# Reading a nanobody interface, mutation by mutation

The target is a four helix bundle protein from Chitinophagaceae, or possibly one domain of it: MVYKLGDLEVYNLAEDYSNLIWEIVEKWDSFAKFGLGRQITDAADSISANIAEGYGRYFLKENINFCFYARGSLLETKSWLRKCVTRNLIEKEKHELLLQQLETIHKKLNGYIKVLKTNLQKQNTTTNKQVN

The starting binder is a nanobody: DVQLVESGGGLVQPGGSLRLSCAASGFTSSIREMGWFRQAPGKEREFIGGISVRNGVTYYAVSVKGRFTISRDNSKNTLYLQMNSLRPEDTAVYYCAALGRSSGIPGEEDLYWGQGTLVTVSS

Backbone model:
């Protein structure tokens, strides 16, 4: 069955996560908000944005490539989260809650990529079937 | 503001089970995520697991995966921790935490803690 973007679990989780990050950064003073805050917000927003762009592509191979970009943005977000702790913008326990939610998204993104790769292989197998 | 009250701690034998509860009150509609931490004597506070309130997805630390289960009753604003196959190493004060947005005023603290409940696993 064809998924609508709004039905894709990993997309919805990434969207929810980016909004949570926005709410946290919104509270920071101007120095932090427009410095590190801009960086982590951009990285977090890019997770769901890349998933959405891949979903809109006609070819599965392109969709998979955008999911790789989303995974890159996810790892970048993890890196910015560590800096948030080091720079005393997020306390250690708050960081743990935010990191574990992001780890869950990471696992589901890898699962989505696996499904897409499996579907791509089925297309290639069907196209390359031997006449024999 | 959010207030959290843990209950259900006590003494249990190794291999036993115990269920902890965390009742939330106050601005509970602002809660985005809830979780459990524990602190054994002389050790730093350790993350156990959590749940995203909006989507119900749970996640666990490796040390407790397969033995502990987190659930939430949305109608009662209550977080649960079901602990099975308990070991002496699980002895700790268990804390409930909630990540939320108090009153909506920027810059206000949004991580809330309960008072803790003691779990002792001993023969």
């Amino acid at each position: 069955m064809v998924y609508k973007l709004g039905d894709l679990e990993v997309y919805n989780l990434a969207e929810d996560y980016s909004n949570l990050i926005w709410e946290i950064v919104e509270k920071w003073d101007s120095f932090a908000k427009f410095g590190l805050g801009r960086q982590i917000t951009d990285a977090a927003d890019s997770i769901s944005a890349n998933i959405a762009e891949g979903y809109g592509r006609y070819f599965l191979k392109e969709n998979i490539n955008f999911c790789f970009y989303a995974r890159g943005s996810l790892l970048e977000t993890k890196s910015w989260l560590r800096k948030c702790v080091t720079r005393n913008l997020i306390e250690k326990e708050k960081h743990e809650l935010l990191l574990q939610q992001l780890e869950t998204i990471h696992k589901k993104l890898n699962g989505y990529i696996k499904v897409l790769k499996t579907n791509l292989q089925k297309q290639n197998t069907t196209t390359n079937k031997q006449v024999n | 503001d959010v207030q959290l009250v843990e209950s259900g701690g006590g003494l249990v034998q190794p291999g036993g089970s115990l269920r902890l509860s965390c009742a939330a009150s106050g601005f509970t509609s602002s809660i985005r995520e809830m979780g459990w931490f524990r602190q054994a004597p002389g050790k730093e506070r350790e993350f156990i697991g959590g749940i995203s309130v909006r989507n119900g997805v749970t996640y666990y630390a490796v040390s407790v995966k397969g033995r502990f289960t987190i659930s939430r009753d949305n109608s009662k604003n209550t977080l649960y921790l079901q602990m099975n196959s308990l070991r002496p190493e699980d002895t700790a004060v268990y804390y409930c935490a909630a990540l939320g947005r108090s009153s909506g005023i920027p810059g206000e603290e949004d991580l809330y803690w309960g008072q803790g409940t003691l779990v002792t696993v001993s023969s």

The site spans two largely helical stretches of the target, Glu9 to Lys27 and Glu91 to Lys108, where hydrophobic residues such as Leu13, Leu20, Ile24 and Leu97 lie among many charged ones. Residues are numbered sequentially along each chain, without an antibody numbering scheme.

Every structure here is computed, and every change in binding is a model's prediction rather than a measurement. Each trial mutates the incumbent, the best design so far, and is compared with it.

## Trial 1: Pro106Met

The binder's Pro106 sits in CDR3 and has no consistent contact with the target. Replacing it with methionine is predicted to be harmless but no help, so the starting design remains the incumbent. Met106 does reach target Asp29, but a nonpolar side chain probably gains little against a charged one.

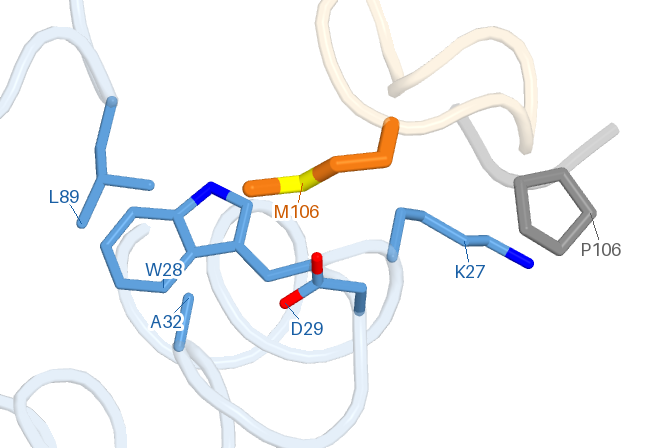
Pro106Met near target Lys27, Trp28 and Asp29, with the old binder laid onto the new pose (old side chain gray, new one orange, target residues blue). Dashes in these pictures mark polar contacts in a single prediction; some don't hold up in repeat predictions, and the text doesn't count them.

## Trial 2: Asp110Phe

Asp110, in the binder's CDR3, forms salt bridges with target Lys27 and Lys94. With phenylalanine here, the design is predicted to bind far worse and is set aside. The model cannot place this variant with confidence, so its contacts are unknown. Losing the negative charge between the lysines is a plausible cause.

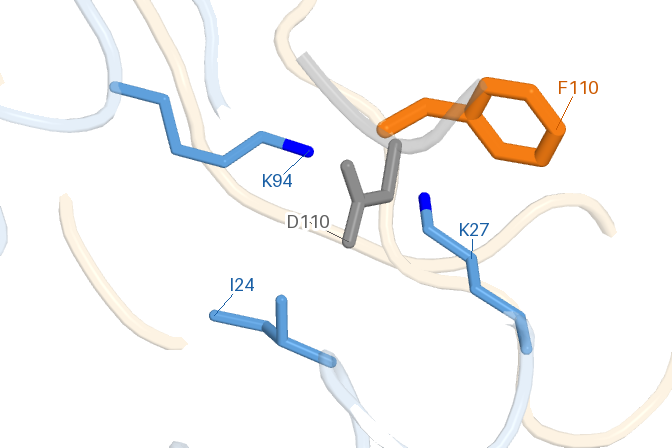
Asp110Phe with target Ile24, Lys27 and Lys94.

## Trial 3: Asp110Tyr

The same lysine-pairing aspartate now becomes tyrosine. This variant underperforms badly in silico, and Asp110 stays. Again no reliable pose emerges. A hydroxyl can form hydrogen bonds, but it apparently cannot make a bulky neutral ring stand in for a small carboxylate.

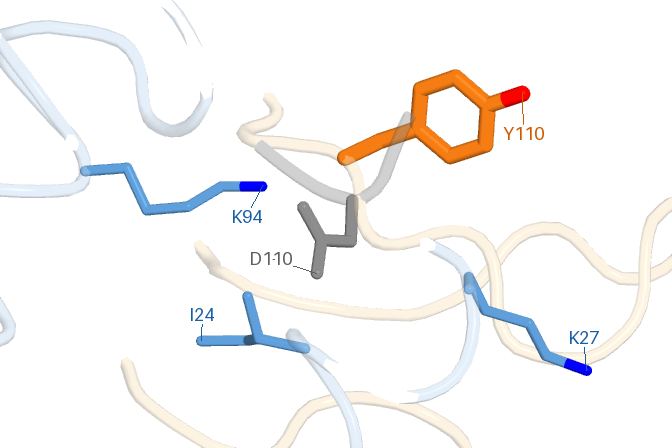
Asp110Tyr with target Ile24, Lys27 and Lys94.

## Trial 4: Asn55Tyr

In CDR2, the binder's Asn55 rests against target Leu13. Mutation to tyrosine is predicted to boost binding greatly, and the variant becomes the incumbent.

Tyr55 lies across target Asn12, Leu13 and Asp16, so the ring probably helps by covering more of the helix. Elsewhere, binder Arg101 meets target Glu23 and binder Glu108 gains a backbone hydrogen bond with target Lys27, while binder Arg54 loses its salt bridge to target Asp16.

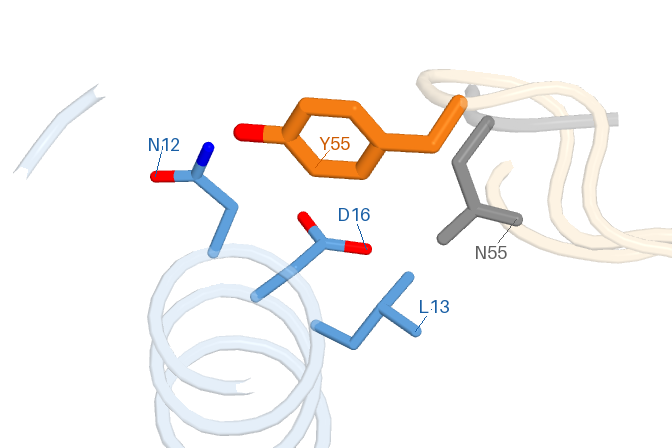
Asn55Tyr with target Asn12, Leu13 and Asp16.

## Trial 5: Tyr55Asn/Leu99Met

The binder's Tyr55 returns to asparagine, while Leu99, a CDR3 residue touching target Leu20, Lys94 and Leu98, becomes methionine. By the model, the result is much less likely to bind, and neither mutation is kept.

Met99 retains the leucine's partners, whereas Asn55 reaches only target Leu13. Given trial 4, the missing ring is the likelier cause, although the methionine's own effect is not isolated.

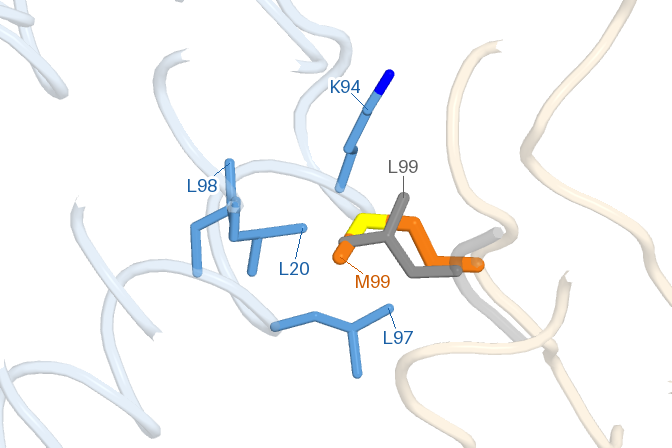
Leu99Met with target Leu20, Lys94, Leu97 and Leu98.

## Trial 6: Glu108Phe

Glu108 in the binder's CDR3 shares a backbone hydrogen bond with target Lys27. Phenylalanine is predicted to be very harmful here, leaving the incumbent in place. The hydrogen bond survives, and the contacts do not readily explain so large a drop, although binder Leu99 does part from target Leu98.

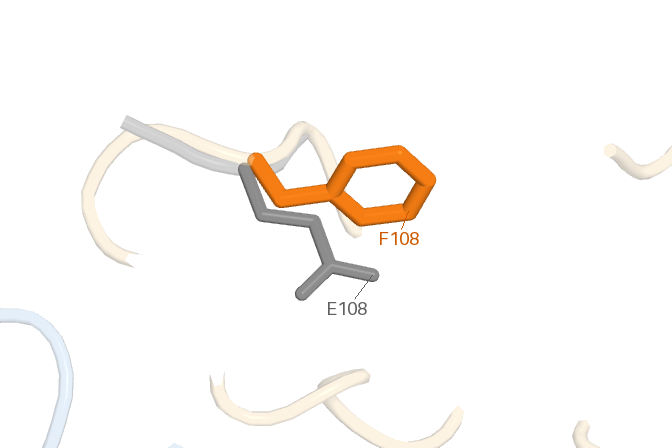
Glu108Phe, with no target residue close enough to be drawn.

## Trial 7: Glu109Ile

The neighboring binder residue, Glu109, only grazes target Lys27. The isoleucine variant outperforms the incumbent in silico and replaces it.

Ile109 settles against target Glu23 and Ile24 and makes a backbone hydrogen bond with Lys94. Salt bridges also form from binder Arg54 to target Asp16 and from binder Arg101 to target Glu26. The likely gain is a hydrophobic contact in place of a poorly used charge on an acid-rich surface.

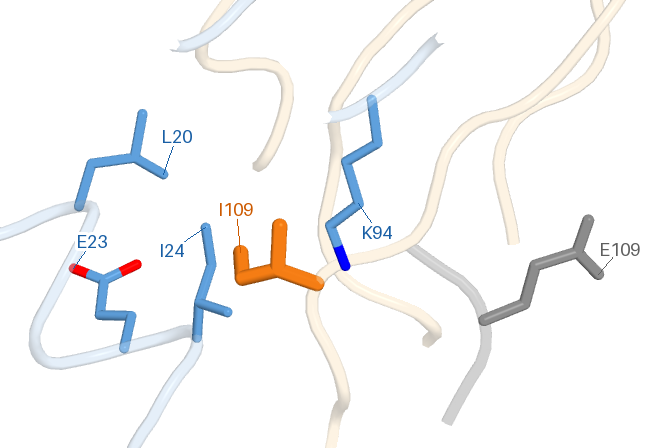
Glu109Ile with target Leu20, Glu23, Ile24 and Lys94, the old binder laid onto the new pose.

## Trial 8: Glu33Ser/Ile109Tyr

Serine replaces the binder's Glu33, a CDR1 residue hydrogen-bonded to target Gln101, and tyrosine replaces Ile109 beside target Glu23 and Ile24. Together they are predicted to diminish binding, so the incumbent stands.

Ser33 keeps the hydrogen bond but loses the close packing. Tyr109 keeps the isoleucine's contacts and adds a hydrogen bond to target Glu23, yet binder Phe37 and Pro106 lose touch with target Leu97 and Lys27, respectively. This trial alone cannot assign the loss to either mutation.

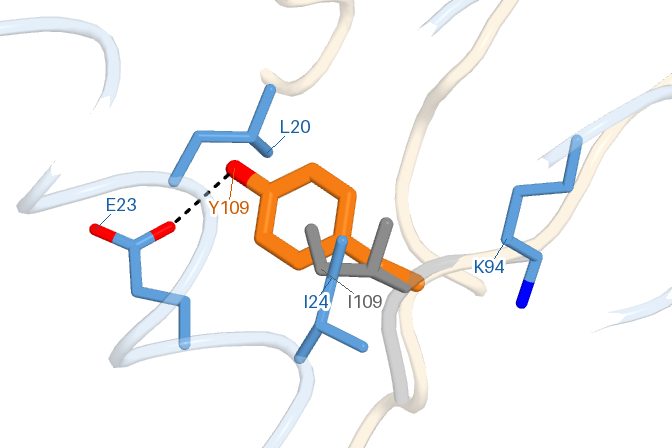
Ile109Tyr with target Leu20, Glu23, Ile24 and Lys94.

## Trial 9: Arg101His/Glu108Thr

In the binder's CDR3, Arg101 forms salt bridges with target Glu23 and Glu26, close to the like-charged Lys27, which binder Glu108 touches. With histidine and threonine in their places, the design is predicted to bind much worse and is dropped.

His101 hydrogen-bonds to target Glu23, but the salt bridges are gone, while Thr108 still touches target Lys27. Lost charge pairing may contribute, though trial 6 suggests that Glu108 also matters.

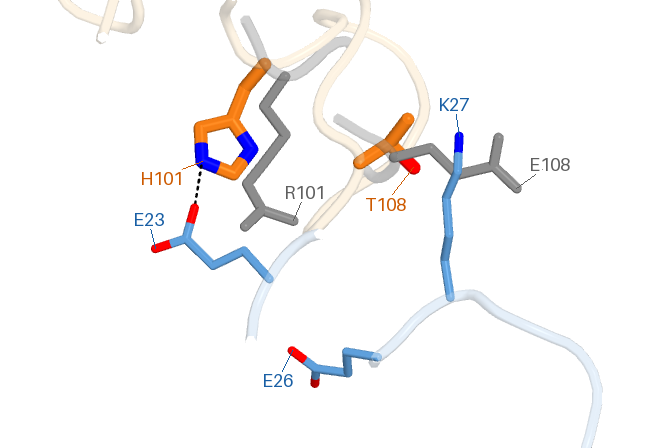
Arg101His/Glu108Thr with target Glu23, Glu26 and Lys27.

## Trial 10: Glu33Ser

The binder's Glu33, partner of target Gln101, now becomes serine with no other change. Predicted binding is about the same, and the incumbent keeps Glu33.

Ser33 preserves the hydrogen bond, so the rest of the glutamate seems to offer little net benefit. This points to Ile109Tyr as the main liability in trial 8, perhaps because the ring is too bulky there.

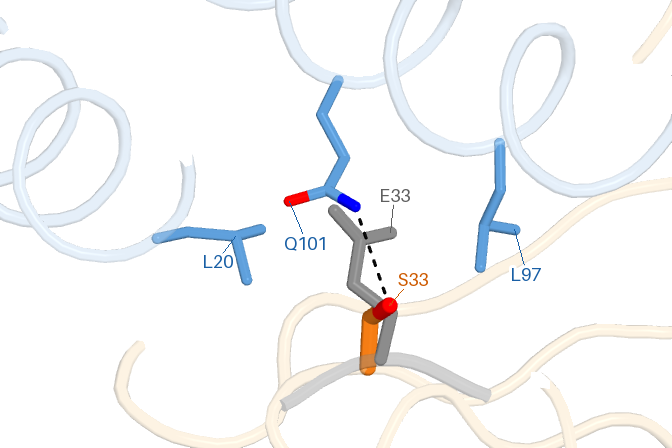
Glu33Ser with target Leu20, Leu97 and Gln101.

## Trial 11: Glu33Leu/Tyr59Phe

Leucine replaces binder Glu33 beside target Gln101, while Tyr59, a CDR2 residue lying against target Gln100, loses its hydroxyl. The pair is predicted to be helpful, and both mutations enter the incumbent.

Leu33 gives up the hydrogen bond but contacts target Leu20 and Leu97 as well as Gln101. Phe59 touches target Gln100 and Gln101. Bridging leucines on both helices is a plausible benefit, but the credit cannot be divided between the mutations.

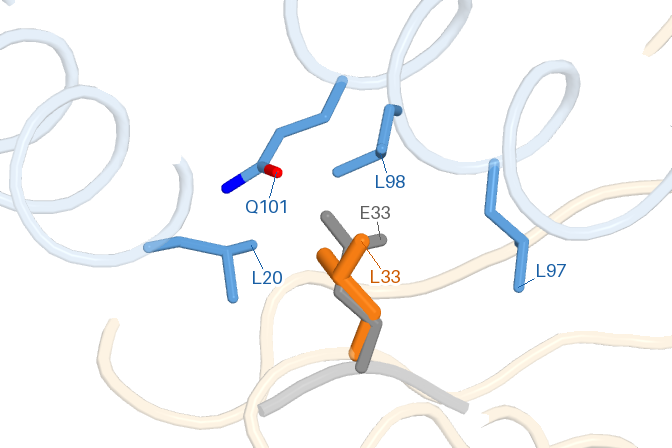
Glu33Leu with target Leu20, Leu97, Leu98 and Gln101.

## Trial 12: Leu33Val/Pro106Gln

The binder's Leu33, set among target Leu20, Leu97 and Gln101, shortens to valine, and Pro106, now against target Lys27, becomes glutamine. By the model, this variant is about as likely to bind, and the incumbent is unchanged.

Val33 keeps target Leu97 and Gln101 but falls short of Leu20, while Gln106 makes a backbone hydrogen bond with target Lys27. Both mutations may be tolerated, or their effects may cancel.

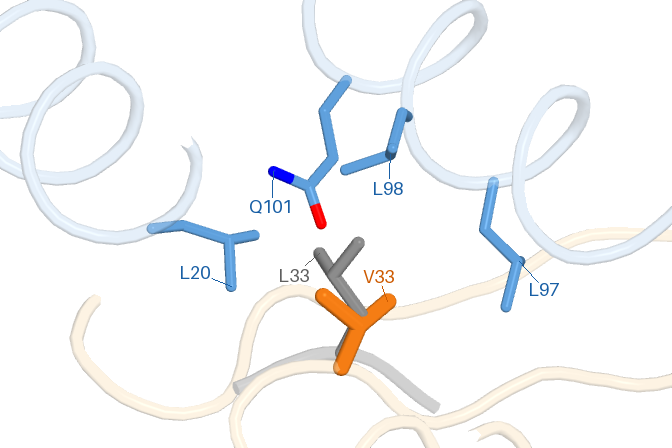
Leu33Val with target Leu20, Leu97, Leu98 and Gln101.

## Trial 13: Gly35Tyr/Ile109Asp

Tyrosine replaces the binder's Gly35, a CDR1 residue that just brushes target Leu97, and aspartate replaces Ile109 against target Glu23 and Ile24. The combination is predicted to diminish binding sharply and is discarded.

The binder shifts on the target. Tyr35 leans on target Leu97 and hydrogen-bonds to its backbone, Asp109 lands near the similarly negative target Glu91, and binder Leu33 loses its leucine partners. Crowding by the ring, charge repulsion or both could be responsible.

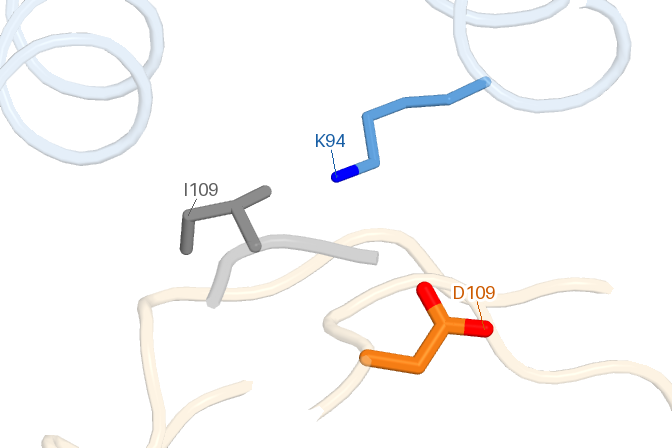
Ile109Asp with target Lys94, the old binder laid onto the new pose.

## Trial 14: Arg32Asn

Arg32 in the binder's CDR1 lies along target Leu20 and forms a salt bridge with Glu23. The asparagine variant underperforms in silico, so arginine stays. Asn32 still touches target Leu20 but is short and neutral, which makes the lost salt bridge the probable cost.

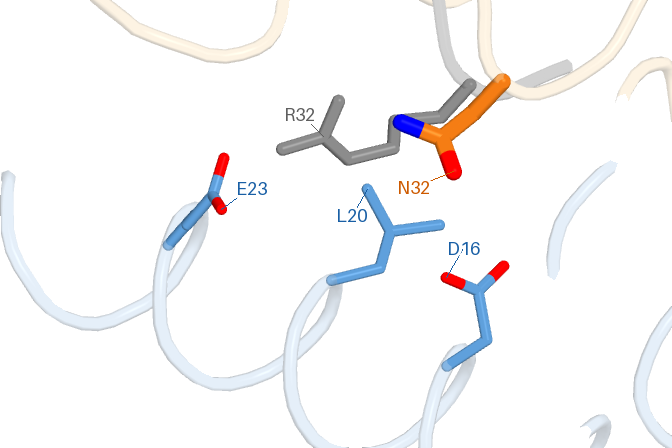
Arg32Asn with target Asp16, Leu20 and Glu23.

## Trial 15: Leu33Asp

Binder Leu33, in contact with target Leu20, Leu97 and Gln101, becomes aspartate, similar in shape but charged. The mutation is predicted to be severely harmful and is not carried forward.

Asp33 hydrogen-bonds to target Gln101 but leaves the leucines, probably because a carboxylate is poorly suited to a hydrophobic patch. Glutamate and serine miss those leucines too, which supports a preference for a nonpolar residue here.

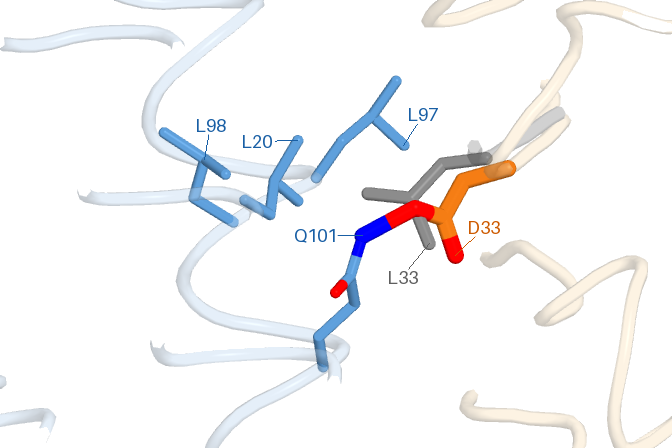
Leu33Asp with target Leu20, Leu97, Leu98 and Gln101.

## The final design

The best design overall comes from trial 11. It carries Glu33Leu/Asn55Tyr/Tyr59Phe/Glu109Ile, has a confidently modelled interface and is predicted to bind far better than the start.

Its sequence is: DVQLVESGGGLVQPGGSLRLSCAASGFTSSIRLMGWFRQAPGKEREFIGGISVRYGVTFYAVSVKGRFTISRDNSKNTLYLQMNSLRPEDTAVYYCAALGRSSGIPGEIDLYWGQGTLVTVSS

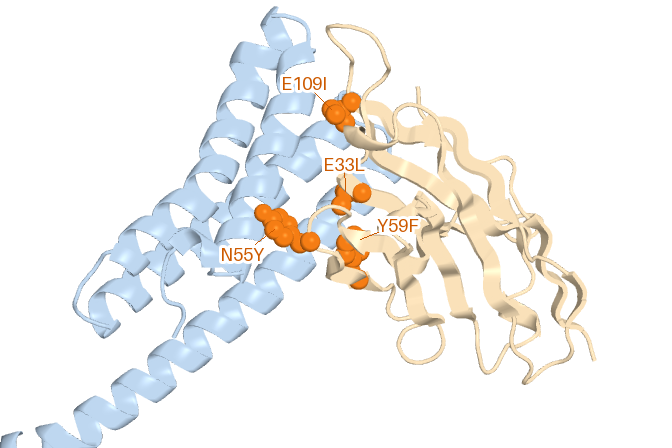
The whole final complex, with the target pale blue, the binder pale orange and the side chains that differ from the start as orange spheres.

## What this target wants from a binder

The predictions favor covering the target's hydrophobic residues with side chains of suitable size: Tyr55 over target Leu13, Ile109 against target Ile24, and Leu33 between target Leu20 and Leu97, where valine may also serve. Binder Phe37, Phe47, Phe59, Leu99, Leu111 and Trp113 extend the contact surface, though none is tested alone.

They also favor keeping the surrounding charges, with binder Arg32 facing target Glu23 and binder Arg101 facing Glu23 and Glu26. The binder's Glu108 and Asp110 are best left acidic, although the final contacts do not show why: Asp110 has lost its initial salt bridges and sits near target Glu91.

The model disfavors aromatic rings at binder positions 108 and 110, and probably 109, along with aspartate at 33 and asparagine at 32 or 55. An acid at 109 is also best avoided, while a large residue at 35 is suspect but untested alone.